Client: The target is the helicase HerA central domain-containing protein from the TACK group.

Target sequence: MSVEIILNRYTLILGDVGTGKTLLTSKFIKELIRLGYDGDMYIIDLAPNIRNLGSRLSKYVYGFRNSIYRYSREIKAPRTEADSPEILREYIERNYHVSLEFFKDFLKSGRKILVVNDLSIFLHYGEVSELLNFIEYSDTFLGNSYYGVDIVDRFGLGIDEVEREKVLELARYMDNVIRL

Starting minibinder: EVTIYTLDYPPDMTLSERKKFRRSLREASSSSSSSSSSSSEEEEEAAAELAARMRRRLEDSDSTSSEEFEFEFDGVMVFFQEYTISLPTLLSLL

Predicted starting complex, target first:
């Protein structure tokens, strides 16, 4: 079996914290690079820079060769790092705008393989329809998202429900859904 | 256990045709369509049924349940399937 399962298809990997979403995504990336697809890959890494909430793809991938790899230290884990509801909403909006700049640059790149680590960071504020519009510029999409119960909405703002509903909606339009 | 859900298209369907199919599915799902044809109503019902089945499977973590069905949308017969595989096995295949 090879990356043929995901080539020219839209694939979404779902799971809770620690289930292997980022690791599995990195295995697909390594195989795509090995087969020479790196020149057509645009990789958006939205994982927050916090060691116990998940991982950036760079933890598992030693160099991306000719792939474009984007990340930002400005991305925060809203439910974990925010000290108030107001700050949580600020982080969600900031995360969205940082993400949006990466997606717009993806469009300019003309690349046809789009990889996104930690899609929930975008979806806290961004709409599924916006995300699908970006995905449709790709021929191959591989993304992962938190889907679970371990990250708690400490302020009761309903963000867990919004996140879950958007992830379920996104899944409707995927060719493959891998649930860890 | 890892669960994999797939949509299988007819083998002669091109990438461009698959993209068009997905766009039509989105439009039928939005309920903002103003089509007056009876096939458009059937397409909206098919899109809603797929959405309901996918939601039920993703929300239900019972690994002994599986679901396979086929449906026709936009003139295309599509097959929904569910597979289970261990994570070590999946990783070893990559």
């Amino acid at each position: 079996m090879s990356v043929e399962i995901i080539l020219n298809r839209y694939t979404l990997i779902l799971g809770d914290v620690g289930t292997g979403k980022t690791l599995l995504t990195s295995k697909f990336i390594k195989e795509l690079i090995r087969l020479g697809y790196d020149g057509d890959m645009y990789i958006i890494d939205l994982a927050p820079n916090i060691r116990n909430l998940g991982s950036r793809l760079s933890k598992y991938v030693y160099g991306f060769r000719n792939s474009i790899y984007r990340y930002s230290r400005e991305i925060k884990a809203p439910r974990t790092e925010a000290d108030s509801p107001e700050i949580l909403r600020e982080y969600i909006e900031r995360n969205y705008h940082v993400s949006l700049e990466f997606f717009k640059d993806f469009l300019k790149s003309g690349r046809k393989i789009l990889v996104v680590n930690d899609l929930s960071i975008f979806l806290h504020y961004g709409e599924v329809s916006e995300l699908l519009n970006f995905i449709e510029y790709s021929d191959t999409f591989l993304g992962n998202s938190y889907y679970g119960v371990d990250i708690v909405d400490r302020f009761g703002l309903g963000i867990d429900e919004v996140e879950r509903e958007k992830v379920l909606e996104l899944a409707r339009y995927m060719d493959n859904v891998i649930r860890l | 256990e890892v669960t994999i859900y797939t949509l299988d298209y007819p083998p002669d369907m091109t990438l461009s045709e698959r993209k068009k199919f997905r766009r039509s599915l989105r439009e039928a799902s939005s309920s903002s369509s103003s089509s007056s044809s009876s096939s458009s109503e059937e397409e909206e019902e098919a899109a809603a049924e797929l959405a309901a089945r996918m939601r039920r499977r993703l929300e239900d973590s019972d690994s002994t349940s599986s679901e396979e069905f086929e449906f026709e949308f936009d003139g295309v017969m599509v097959f929904f399937q569910e597979y289970t595989i261990s994570l070590p096995t999946l990783l070893s295949l990559l």

Consultant: All structures and binding effects here come from computer prediction, not from laboratory experiments.

Client: The first mutant combines K19R, R22A and L94V. Binder K19 contacts target S138 and D139, R22 contacts target Y10 and D175, and L94 rests against target K27 and F28. Is it predicted to bind more tightly than the start?

Consultant: No, about as tightly, so the start stays. A22 loses its contacts, but R19 takes over Y10 and the D175 salt bridge, which may compensate. V94 keeps leucine's partners.

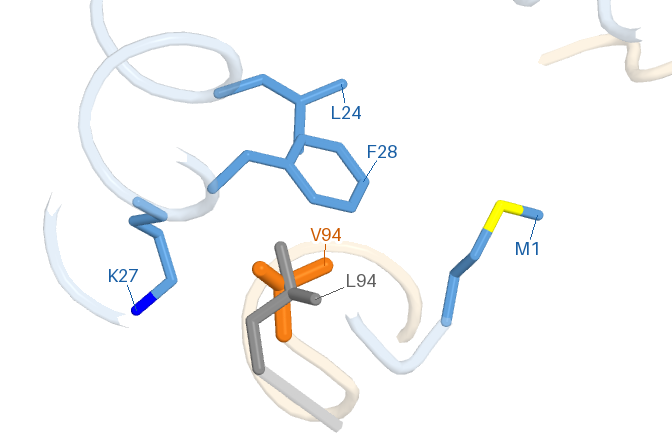
L94V near target K27 and F28, with the old side chain gray, the new one orange and target residues blue. In every panel, a dashed line is a polar contact in that particular model; the description keeps to bonds found in a majority of the models.

Client: In the binder's second helix, A51 touches target R172. Is A51L predicted to strengthen or weaken binding?

Consultant: Strengthen it, making this the best design so far. Leucine reaches both R172 and Y173 on the target, and binder M54 and R55 also settle against R172. The larger nonpolar side chain probably fills space that alanine leaves empty.

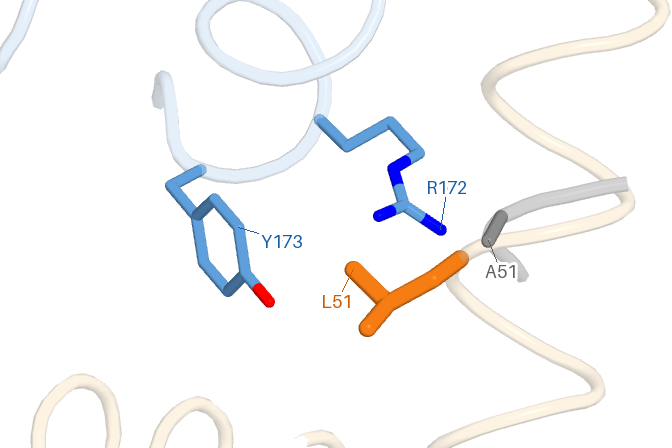
A51L beside target R172 and Y173.

Client: Binder loop residue S61 only grazes target R179. Is predicted binding lower or higher after S61K?

Consultant: Essentially the same, and it is not kept. Lysine lies against R179, but repulsion between their positive charges may cancel the added contact.

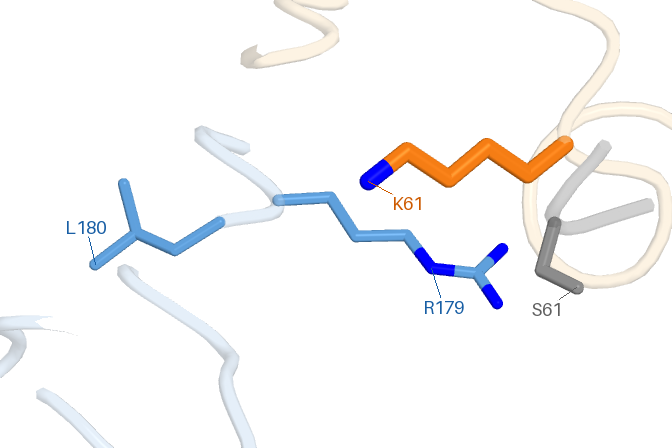
S61K near target R179 and L180.

Client: On the binder's first strand, I4 leans on target I178, T6 skims target R9, D175 and N176, and L7 hydrogen-bonds through its backbone to R9 and D175. Do I4V, T6D and L7F make the modelled association less stable?

Consultant: Yes, so they are dropped. F7 keeps the backbone bonds, and D6 gains a salt bridge to R9 while binder D8 loses its own. V4 no longer reaches I178. That lost packing may matter, though the replacements cannot be separated.

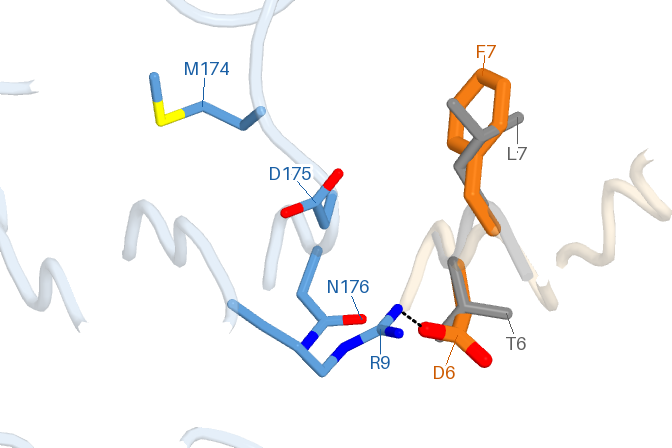
L7F and T6D near target R9, D175 and N176.

Client: Binder L58 nestles against target A171 and V177, with a backbone bond to R179. R23 and D60 only brush target E136 and R179, respectively. How do R23F, L58S and D60G affect the computed favourability of binding?

Consultant: It goes down, and the mutant is set aside. F23 and G60 remain marginal, while S58 keeps only the backbone bond. Losing nonpolar contact there is a plausible cause.

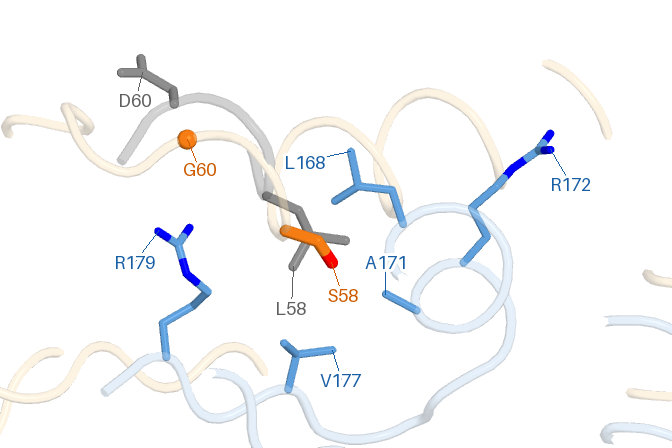
L58S and D60G near target A171, V177 and R179.

Client: In the binder's third helix, L91 lies against target L24 and K27, while L93 hardly meets target S2. With L91G and L93K, is predicted binding stronger or weaker?

Consultant: Weaker, so neither stays. K93 is still peripheral, and G91 gives up both of leucine's partners. Glycine has no side chain to cover that patch and may also loosen the helix.

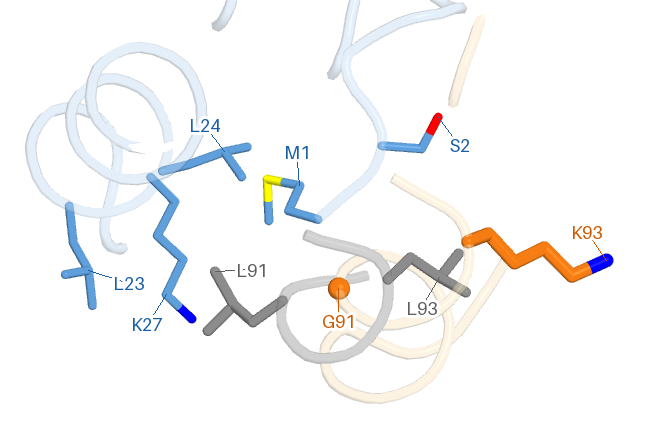
L93K and L91G near target S2, L24 and K27.

Client: Binder Y9, in a loop, touches and hydrogen-bonds to target D175, and L15 in the first helix sits against target N8 and D139. Should Y9R with L15S bind more tightly than the best design so far?

Consultant: No, far less tightly in the prediction, and it is discarded. No reliable binding arrangement emerges, so the new contacts are unknown. The aromatic ring, the leucine or both may help seat this region.

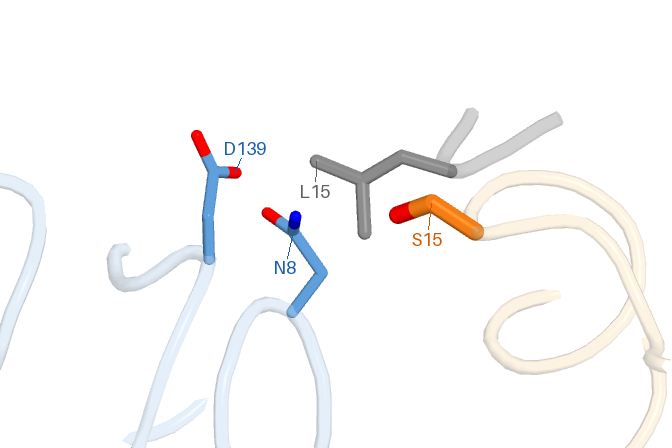
L15S with target N8 and D139.

Client: Binder L25 just grazes target Y173. R26 hydrogen-bonds to target S129 and N133, lies along L132 and Y173, and forms a salt bridge with E136. Are L25W and R26Q predicted to strengthen or weaken binding?

Consultant: Weaken it, so they are left behind. W25 gains contact with Y173 and a bond to target R172's backbone, but binder S29 and L51 lose Y173. Q26 keeps the packing without the polar bonds. Both crowding by tryptophan and the loss of arginine's charge could contribute.

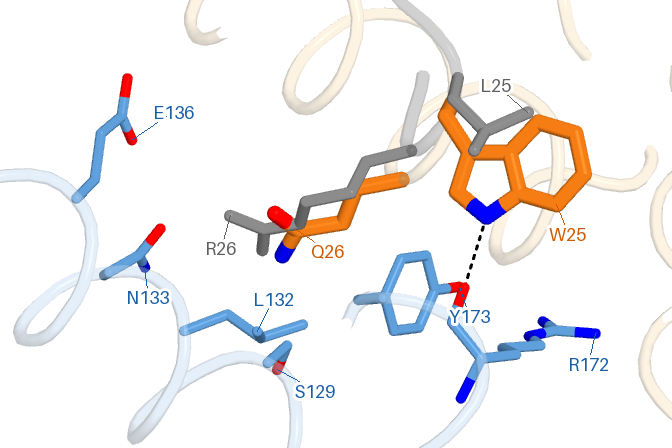
R26Q and L25W near target L132, N133, E136 and Y173.

Client: Binder R55 forms a salt bridge with target E165 and rests on L168 and R172. Is computed binding lower or higher after R55K?

Consultant: Neither, and arginine stays. Lysine retains only the R172 contact, suggesting that the E165 bridge adds little.

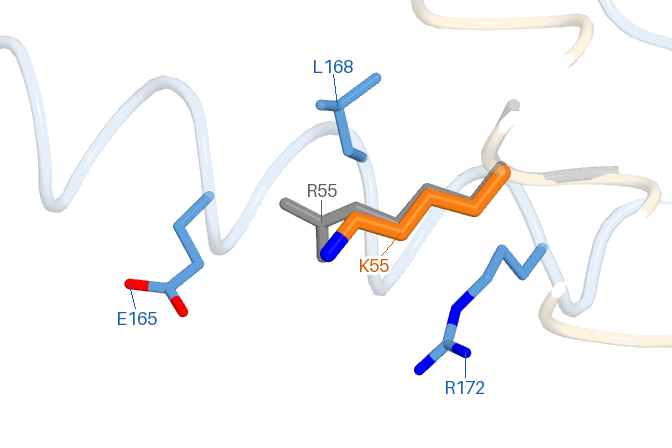
R55K near target E165, L168 and R172.

Client: Binder S30 and S39 have no lasting target contact, and terminal L94 meets target K27 and F28. Do S30E, S39V and L94I make the predicted association less stable?

Consultant: No, more stable, and this becomes the best design so far. I94 keeps both partners and adds a backbone bond to target M1. E30 only skims target S129, and V39 stays clear. A better-seated chain end is possible, but no single replacement can take the credit.

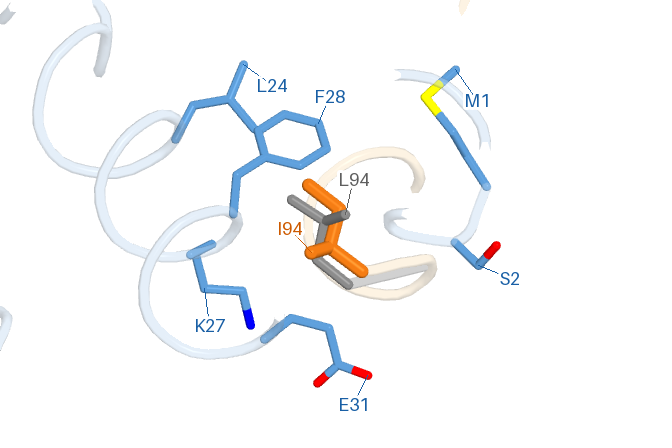
L94I near target M1, K27 and F28.

Client: Binder L7 bonds through its backbone to target R9 and D175, L51 covers target R172 and Y173, and L91 meets target L24 and K27. How is predicted favourability affected by L7A, L51I and L91G?

Consultant: It falls sharply, so none is kept. A7 holds D175 but loses R9, I51 loses Y173, and G91 scarcely reaches K27. Losses at separate sites probably add up.

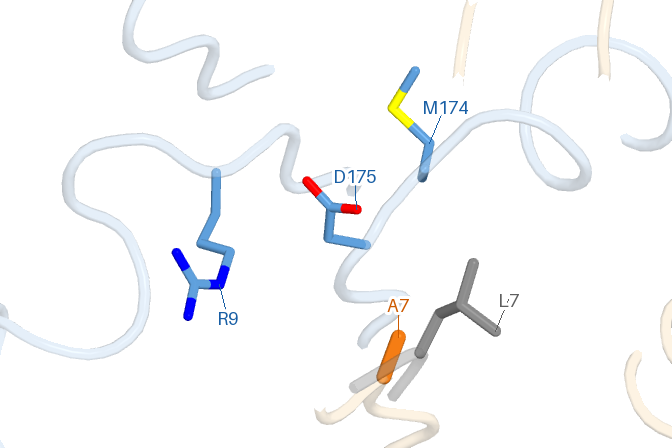
L7A near target R9, M174 and D175.

Client: What about L51I with E30K, where binder L51 again covers target R172 and Y173, and E30 skims target S129? Is modelled binding stronger or weaker?

Consultant: Weaker, and both are dropped. K30 makes no lasting contact, while I51 keeps both partners this time. Binder R55 loses target L168 and sits near R172's like charge. Isoleucine's branching might suit the helix less well, but the contacts do not settle the cause.

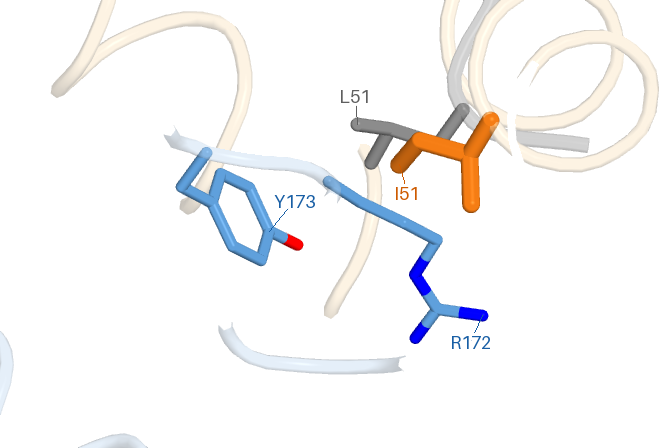
L51I beside target R172 and Y173.

Client: Next come L7R and S61D. Binder L7 has its backbone bonds to target R9 and D175, and S61 grazes target R179. Is this mutant expected to bind more tightly?

Consultant: No, less tightly, so it is not adopted. R7 loses the R9 bond but gains a D175 salt bridge and bonds to the backbones of target R172, Y173 and M174. D61 pairs with R179. These gains do not explain the result; perhaps pulling charges out of water costs more than they return.

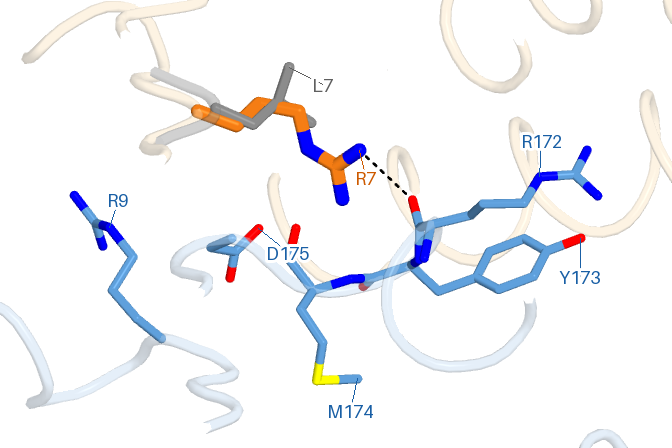
L7R near target R9, R172, Y173, M174 and D175.

Client: Binder L58 still contacts target A171, V177 and R179. Is L58K alone predicted to strengthen or weaken binding?

Consultant: Weaken it, so leucine stays. K58 has no stable target contact, and binder L51 and M54 lose target Y173 and R172, respectively. A charge seems poorly suited to this nonpolar patch.

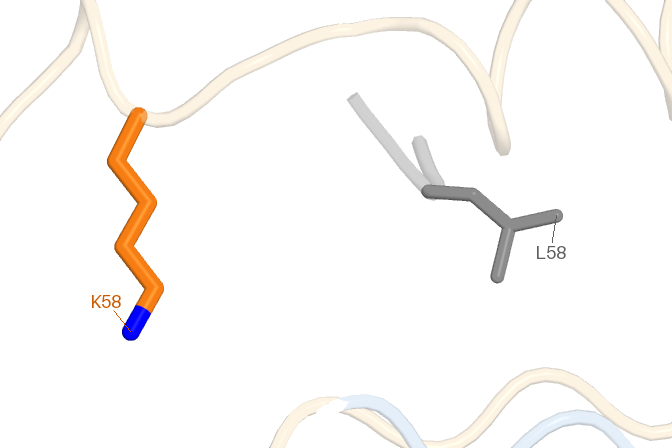
L58K, with the old binder overlaid on the new pose and no target residue near enough to draw.

Client: Binder Y5 pairs backbones with target V177 and rests against it, and L58 touches target A171, V177 and R179. Is predicted binding lower or higher after Y5F and L58V?

Consultant: Higher, giving a new best design so far. F5 preserves tyrosine's contacts, and V58 keeps V177 and the R179 backbone bond while releasing A171. Both are nonpolar, which likely suits V177, but the contacts reveal neither a clear gain nor which replacement matters.

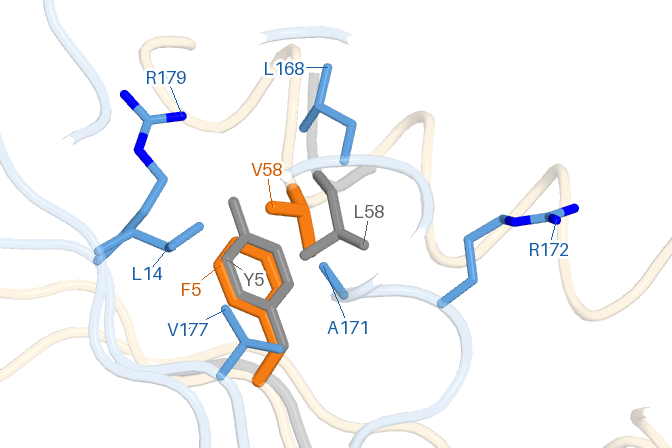
L58V and Y5F near target A171, V177 and R179.

Client: Binder Y9 bonds to target D175, while R22 forms a salt bridge with D175 and lies against target Y10. Do Y9H and R22Y make the computed association less stable?

Consultant: Yes, much less, and they are discarded. No dependable arrangement is predicted, so new contacts cannot be read. Disturbing both partners of D175 may be responsible, although R22A was tolerated when R19 could stand in.

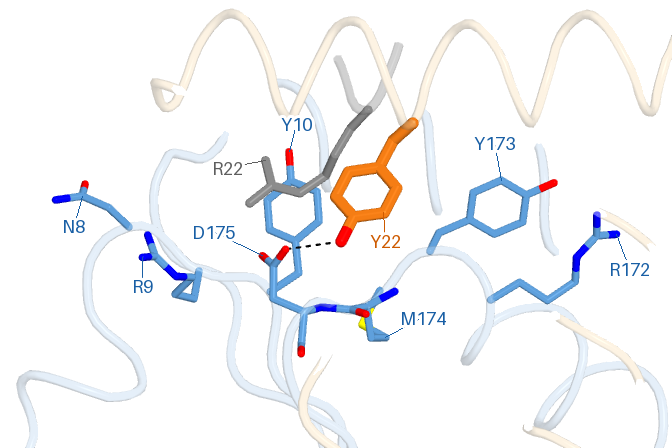
R22Y near target Y10 and D175.

Client: Which design is best overall?

Consultant: The one carrying Y5F, S30E, S39V, A51L, L58V and L94I. It is predicted to bind far better than the start, with a confidently modelled interface.

Final sequence: EVTIFTLDYPPDMTLSERKKFRRSLREASESSSSSSSSVSEEEEEAAAELLARMRRRVEDSDSTSSEEFEFEFDGVMVFFQEYTISLPTLLSLI

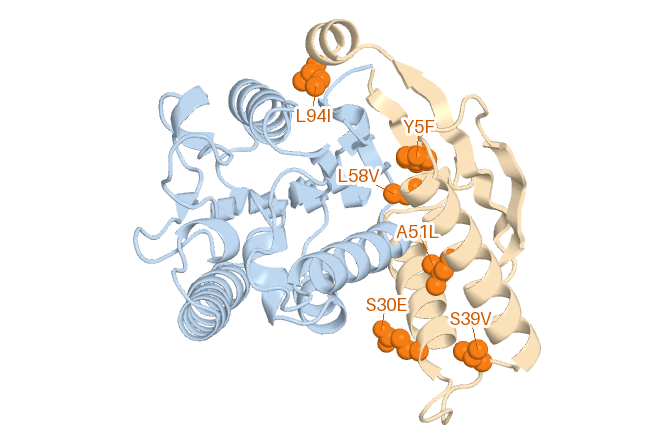
The final complex, with the target pale blue, the binder pale orange and side chains that differ from the start as orange spheres.

Client: What does this target want from a binder?

Consultant: The predictions favor a strand whose backbone at binder positions 3, 5 and 7 pairs with target R179, V177 and D175. Around it they favor nonpolar side chains: leucine at 51 against target R172 and Y173, phenylalanine at 5 with valine at 58 against V177, and leucine at 91 and isoleucine at 94 around K27.

They also favor keeping binder I4, L7 and L15, Y9 and an arginine beside target D175, and R26 against target E136, though that evidence comes from combined replacements. They argue against lysine at 58 and, less directly, serine at 58, glycine at 91 and isoleucine at 51. Extra salt bridges from positions 6, 7 and 61 come with no predicted gain.